# Nanobody design review: a Desulfovibrio polymer-forming cytoskeletal protein

The nanobody covers a run of strands and adjoining loops on a polymer-forming cytoskeletal protein from Desulfovibrio. This surface mixes aromatic and aliphatic side chains with acidic residues and arginines.

Target sequence: MISPQTIFVNSNGLHEGTVVVDNDYFDLAGMIHGDVYLKNDSTFIVRGMVVGNVHVDATSRMFVAGTVKGTIFNKGDVEIAGVLDGEMMNIASTVTSSQPDKG

Starting nanobody: QVQLVESGGGLVQAGDSLRLSCAASGRTRGLVIAGWFRQALGKEREFVAVINKVELTTYYTDSVKGRFTISRDNAKNTVYLQMNSLKPEDTAVYYCARGRWRRSRTYIEPDDYDYWGQGTQVTVSS

All structures and binding outcomes here are computed predictions, not measurements. Numbering is sequential along each chain and follows no antibody scheme.

At the start, the binder's CDR1 meets target D24 and Y25, CDR2 covers target I45, R47 and F63, and CDR3 reaches target D41, R61, F63 and D77. Each variant is made from, and compared with, the best design so far, called the template.

## 1. L56→F and R100→F

As for L56→F with R100→F, the binder ends up with far worse predicted binding. In the template, CDR2's L56 grazes target R47, while CDR3's R100 forms a salt bridge with target D41, close to target R61. The variant has no reliable placement. Losing the bridge is a plausible cause, but the two mutations cannot be separated.

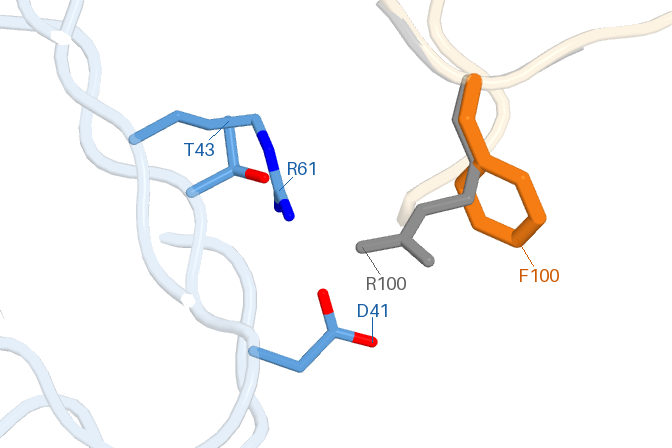
R100→F overlaid on the template's pose near target D41, T43 and R61, with the old side chain gray, the new one orange and target residues blue. Throughout, dashed lines are the polar contacts of just the one model drawn; only those that persist from model to model count as bonds in the text.

## 2. R29→Y and E55→A

My read on R29→Y with E55→A is a predicted loss in affinity. CDR1's R29 pairs with target D24 and rests against target Y25. CDR2's E55 touches target F63, near the like-charged target E79. The new contacts are uncertain, but any relief from that repulsion seems outweighed by lost charge pairing or packing.

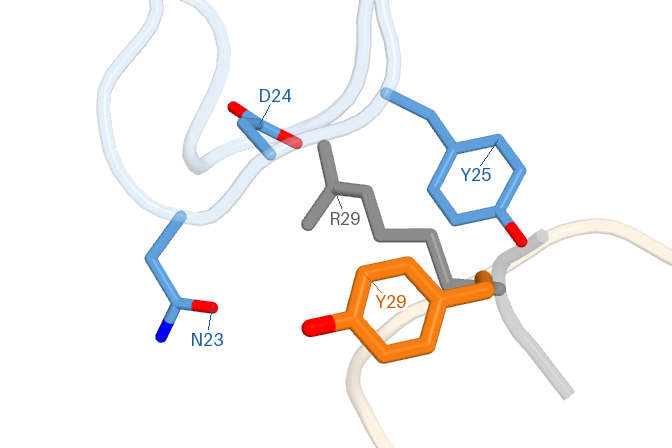
R29→Y beside target N23, D24 and Y25.

## 3. V32→S

The binder is altered by V32→S, and its modelled grip stays about the same. This CDR1 position gives up most of its contact with target Y25. Elsewhere, binder K53 settles against that ring, binder R27 hydrogen-bonds to target N23, and the backbone of binder R103 bonds to target D77. These gains may offset the loss. The mutation is not carried forward.

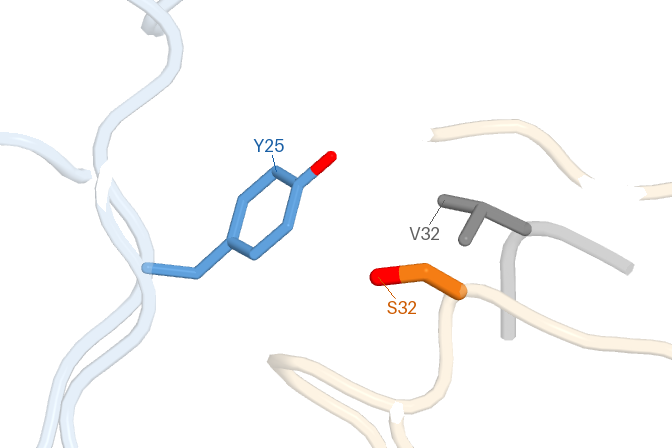
V32→S beside target Y25.

## 4. W101→E

Within the binder, W101→E greatly decreases predicted affinity. CDR3's W101 lies against target R61 and F63, partners well suited to a broad aromatic ring. Glutamate could in principle pair with the arginine, yet no dependable complex emerges, suggesting that charge cannot replace the ring's surface.

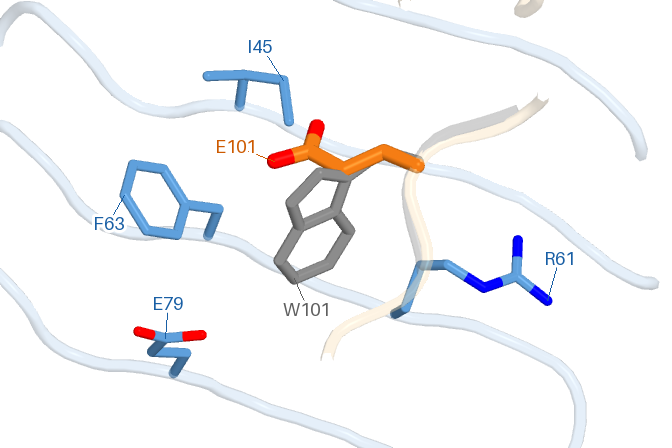
W101→E overlaid on the template's pose near target I45, R61, F63 and E79.

## 5. G30→S

Predicted binding with G30→S worsens sharply. G30, in CDR1, only brushes target Y25, and the variant cannot be placed with confidence. So faint a contact does not explain so large a loss.

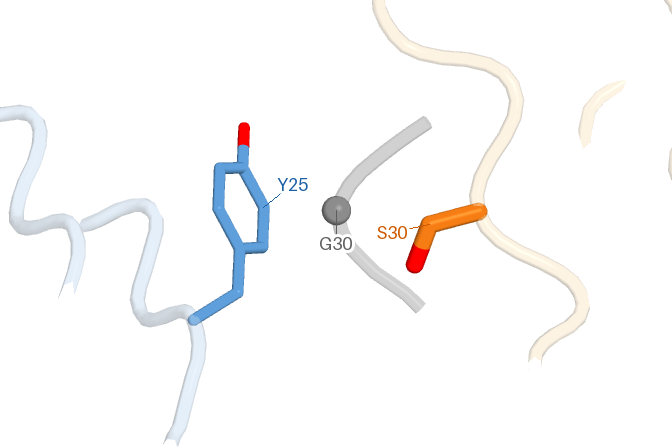
G30→S overlaid on the template's pose near target Y25.

## 6. R29→H and W101→Q

With R29→H and W101→Q, the binder is expected to end up binding far worse. Histidine, shorter and mostly neutral, is unlikely to keep the salt bridge to target D24, and glutamine offers no ring to target R61 and F63. The pose is unresolved, and either mutation could be responsible.

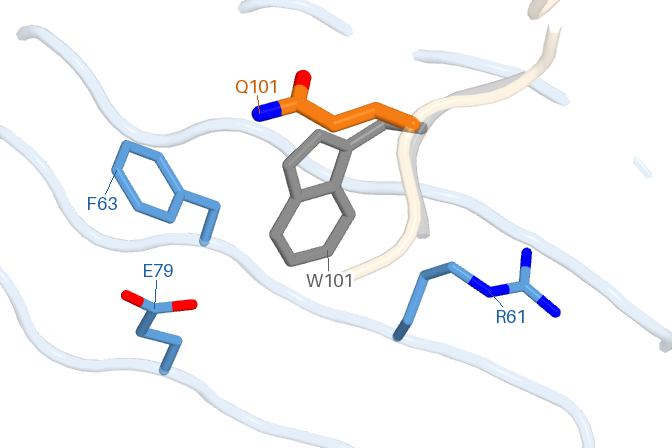
W101→Q overlaid on the template's pose near target R61, F63 and E79.

## 7. G30→D

I read G30→D as a predicted gain in affinity, and this variant becomes the template. Aspartate skims target Y25 much as glycine does, but nearby binder R27 gains hydrogen bonds to the side chain and backbone of target N23. The benefit may be indirect: a negative charge, which serine lacks, could organize the arginine-bearing CDR1.

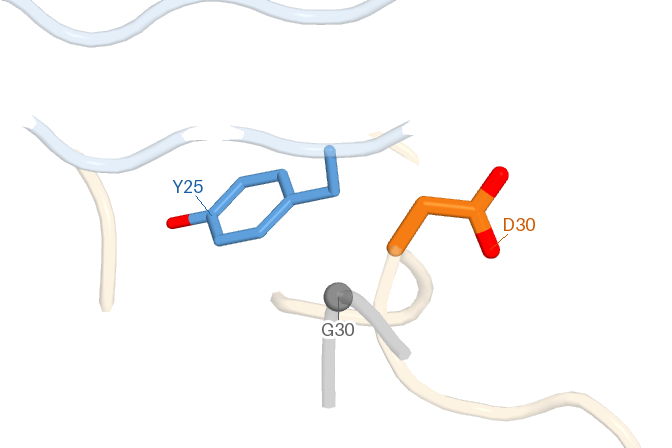
G30→D beside target Y25.

## 8. V32→I

The binder is altered by V32→I, which greatly loosens its computed grip. Valine fits against target Y25, whereas isoleucine leaves no convincing bound arrangement. Since the smaller serine is tolerated in the earlier template, crowding is a reasonable inference.

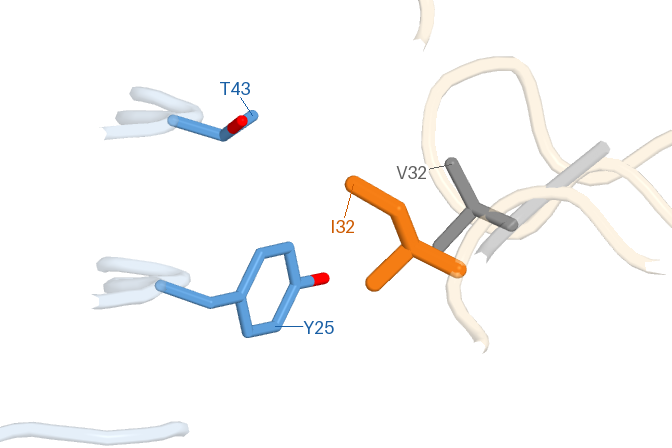
V32→I beside target Y25 and T43.

## 9. R102→K

Within CDR3, R102→K decreases predicted affinity. Binder R102 sits near the like-charged target R61, and lysine keeps that charge. With the new pose uncertain, the contacts do not account for the loss.

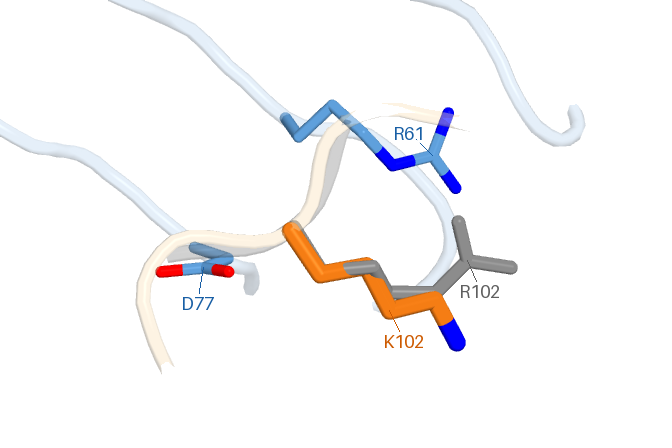
R102→K beside target R61 and D77.

## 10. E55→Y and T57→K

Predicted binding with E55→Y and T57→K improves greatly, and both CDR2 mutations enter the template. Binder Y55 keeps the contact with target F63 and replaces a likely repulsion from target E79 with packing and a hydrogen bond. Position 57 makes no lasting contact before or after.

CDR3 also adjusts. Its W101 trades contact with target E79 for target T43, while its R102 gains a salt bridge to target D41 and leans on target R61. Tyrosine looks the likelier contributor, but this variant does not isolate it.

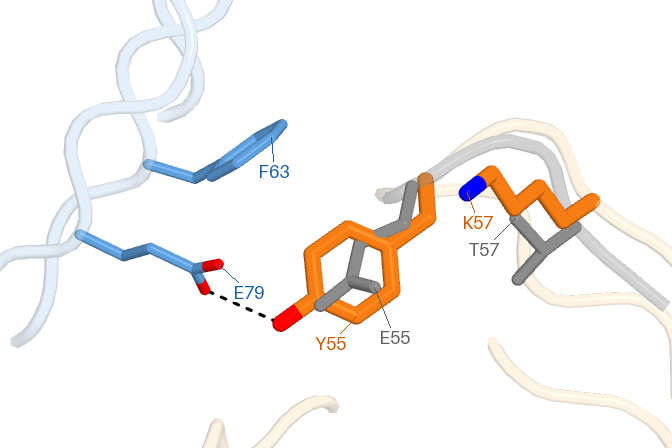
E55→Y and T57→K with target F63 and E79.

## 11. D30→K and S104→Y

As for D30→K with S104→Y, predicted binding ends up about as before, so the template stands. Binder D30 by now rests against target Y25. Lysine instead contacts target N23 and D24, hydrogen-bonds to target N23 and the backbone of target D41, and forms a salt bridge with the latter. CDR3's position 104 has no steady partner either way.

Binder R29 exchanges packing against target Y25 for a hydrogen bond to its backbone, and binder R103 bonds to the backbone of target V78. The added polar contacts may only repay lost packing and the cost of shedding water.

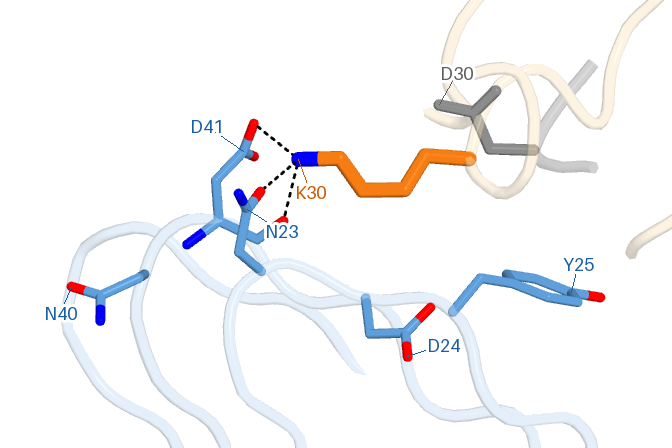
D30→K beside target N23, D24, Y25, N40 and D41.

## 12. R103→M and S104→Y

My read on R103→M with S104→Y is a large predicted loss in affinity. CDR3's R103 forms a salt bridge with target D77 and lies along target E79, while binder S104 has no stable contact. The variant finds no clear pose, possibly because neutral methionine cannot complement this acidic patch.

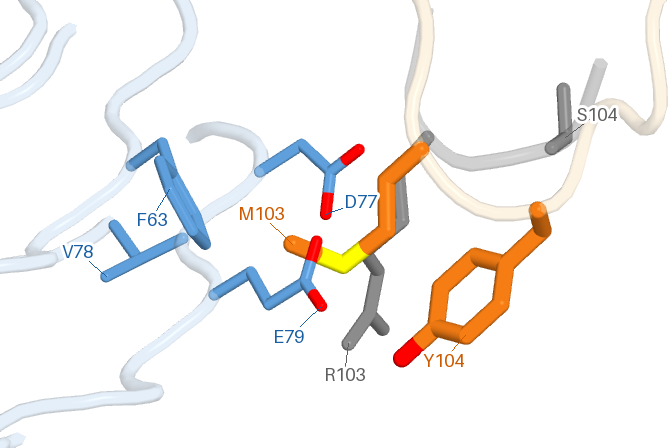
R103→M and S104→Y overlaid on the template's pose near target F63, D77, V78 and E79.

## 13. A34→L

The binder is altered by A34→L, and its modelled grip becomes far looser. This CDR1 alanine has no persistent target contact, and the variant's placement is unreliable, so contacts offer no explanation. Leucine may disturb the nanobody's own packing beneath its loops.

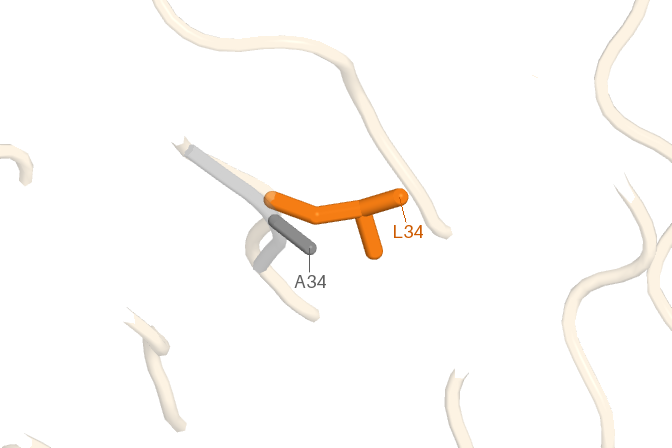
A34→L overlaid on the template's pose, with no target residue close enough to draw.

## 14. K53→L

Within CDR2, K53→L sharply decreases expected affinity and leaves the pose in doubt. Binder K53 hydrogen-bonds to target R47 through its backbone, which leucine could also do. The branched, nonpolar side chain may instead shift the loop that presents this bond.

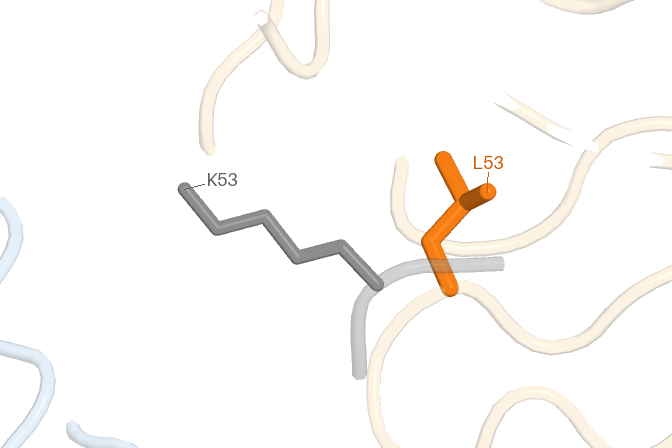
K53→L, with no target residue close enough to draw.

## 15. R103→M

Computed binding with R103→M alone worsens greatly, again without a trustworthy pose. The mutation is therefore enough to produce a loss like that of variant 12. The likely reason is the missing positive charge beside target D77 and E79.

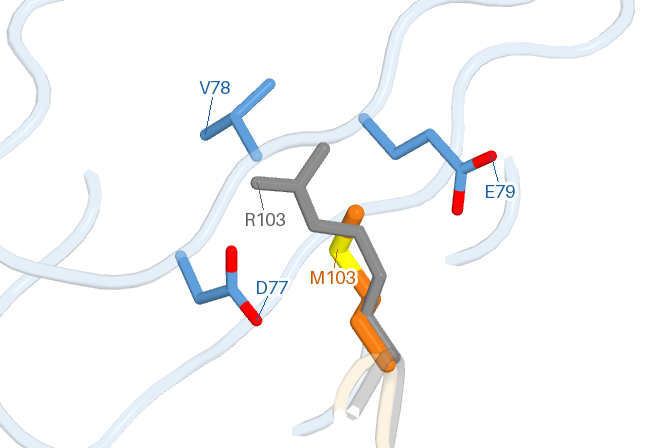
R103→M overlaid on the template's pose near target D77, V78 and E79.

## 16. R102→K and R103→M

With R102→K and R103→M, the binder ends up far weaker in predicted binding and has no settled placement. The template's arginines bridge to target D41 and D77, respectively. Because R103→M is so costly alone, this shows only that lysine at 102 does not rescue it.

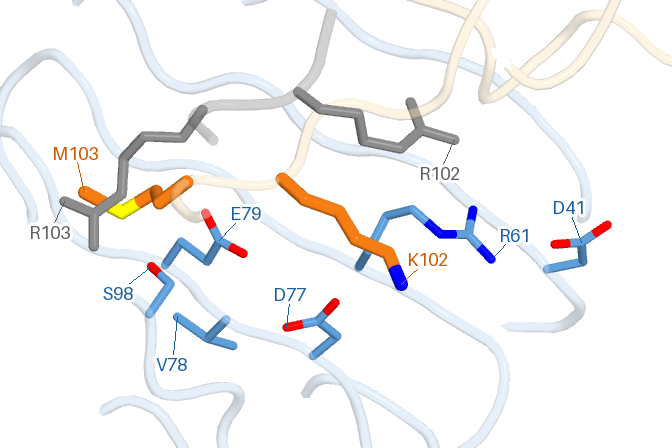
R102→K and R103→M near target D41, R61, D77 and E79.

## 17. Y55→F

I read Y55→F as a large loss in predicted affinity. Phenylalanine retains the ring that meets target F63 and E79 but lacks the hydroxyl, and no reliable complex results. This suggests that the hydrogen bond to target E79 matters, perhaps because a carboxylate covered by a ring needs a polar partner.

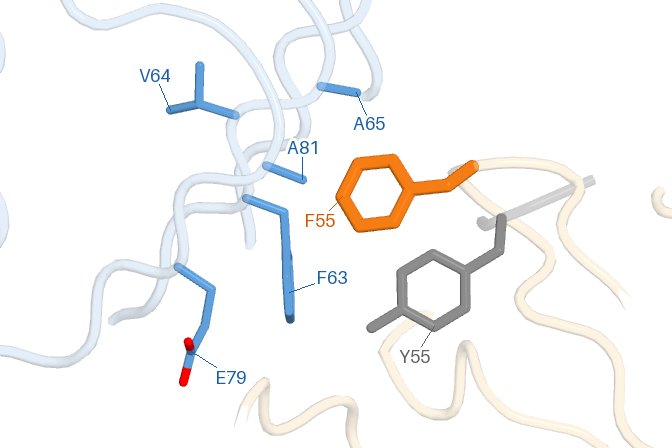
Y55→F beside target F63, V64, A65, E79 and A81.

## 18. R102→P

The binder is altered by R102→P, and its predicted grip is greatly loosened. Proline cannot reproduce the salt bridge to target D41 or arginine's reach along target R61. It also restricts the backbone and may distort CDR3, though the pose is too uncertain to tell.

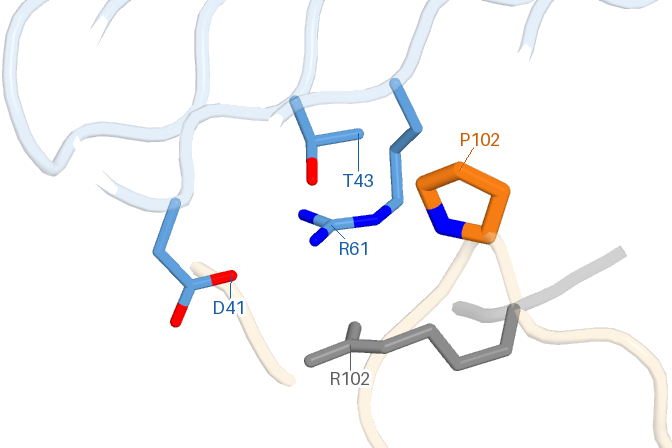
R102→P overlaid on the template's pose near target D41, T43 and R61.

## The resulting design

The best design is variant 10, which carries G30→D, E55→Y and T57→K. It is predicted to bind far better than the starting nanobody, and its interface is modelled with confidence.

Final sequence: QVQLVESGGGLVQAGDSLRLSCAASGRTRDLVIAGWFRQALGKEREFVAVINKVYLKTYYTDSVKGRFTISRDNAKNTVYLQMNSLKPEDTAVYYCARGRWRRSRTYIEPDDYDYWGQGTQVTVSS

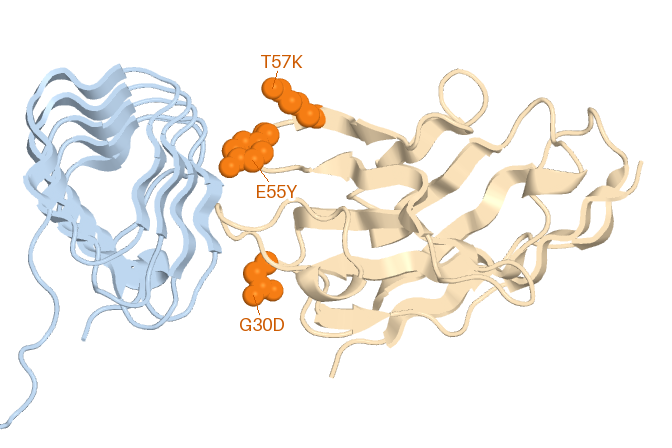
The whole final complex, with the target pale blue, the binder pale orange and the side chains that differ from the start as orange spheres.

## What this target wants from a binder

The predictions favor a nonpolar core around target F63, formed by binder V54, Y55 and W101. Position 101 appears to need a large aromatic side chain, and position 55 a tyrosine whose hydroxyl reaches target E79.

Around that core, they favor arginines facing acids: binder R29 at target D24, binder R100 and R102 at target D41, and binder R103 at target D77. Single mutations support this at 102 and 103, while the evidence at 29 and 100 comes from paired changes. Near target Y25, binder position 32 suits a side chain no larger than valine. Position 30 favors aspartate over glycine or serine, with lysine comparable when accompanied by S104→Y.

The predictions argue against removing the ring at 101, the hydroxyl at 55 or the charge at 103, and against leucine at 34 or 53. Even conservative mutations deserve caution, since V32→I, Y55→F and R102→K all lower predicted affinity.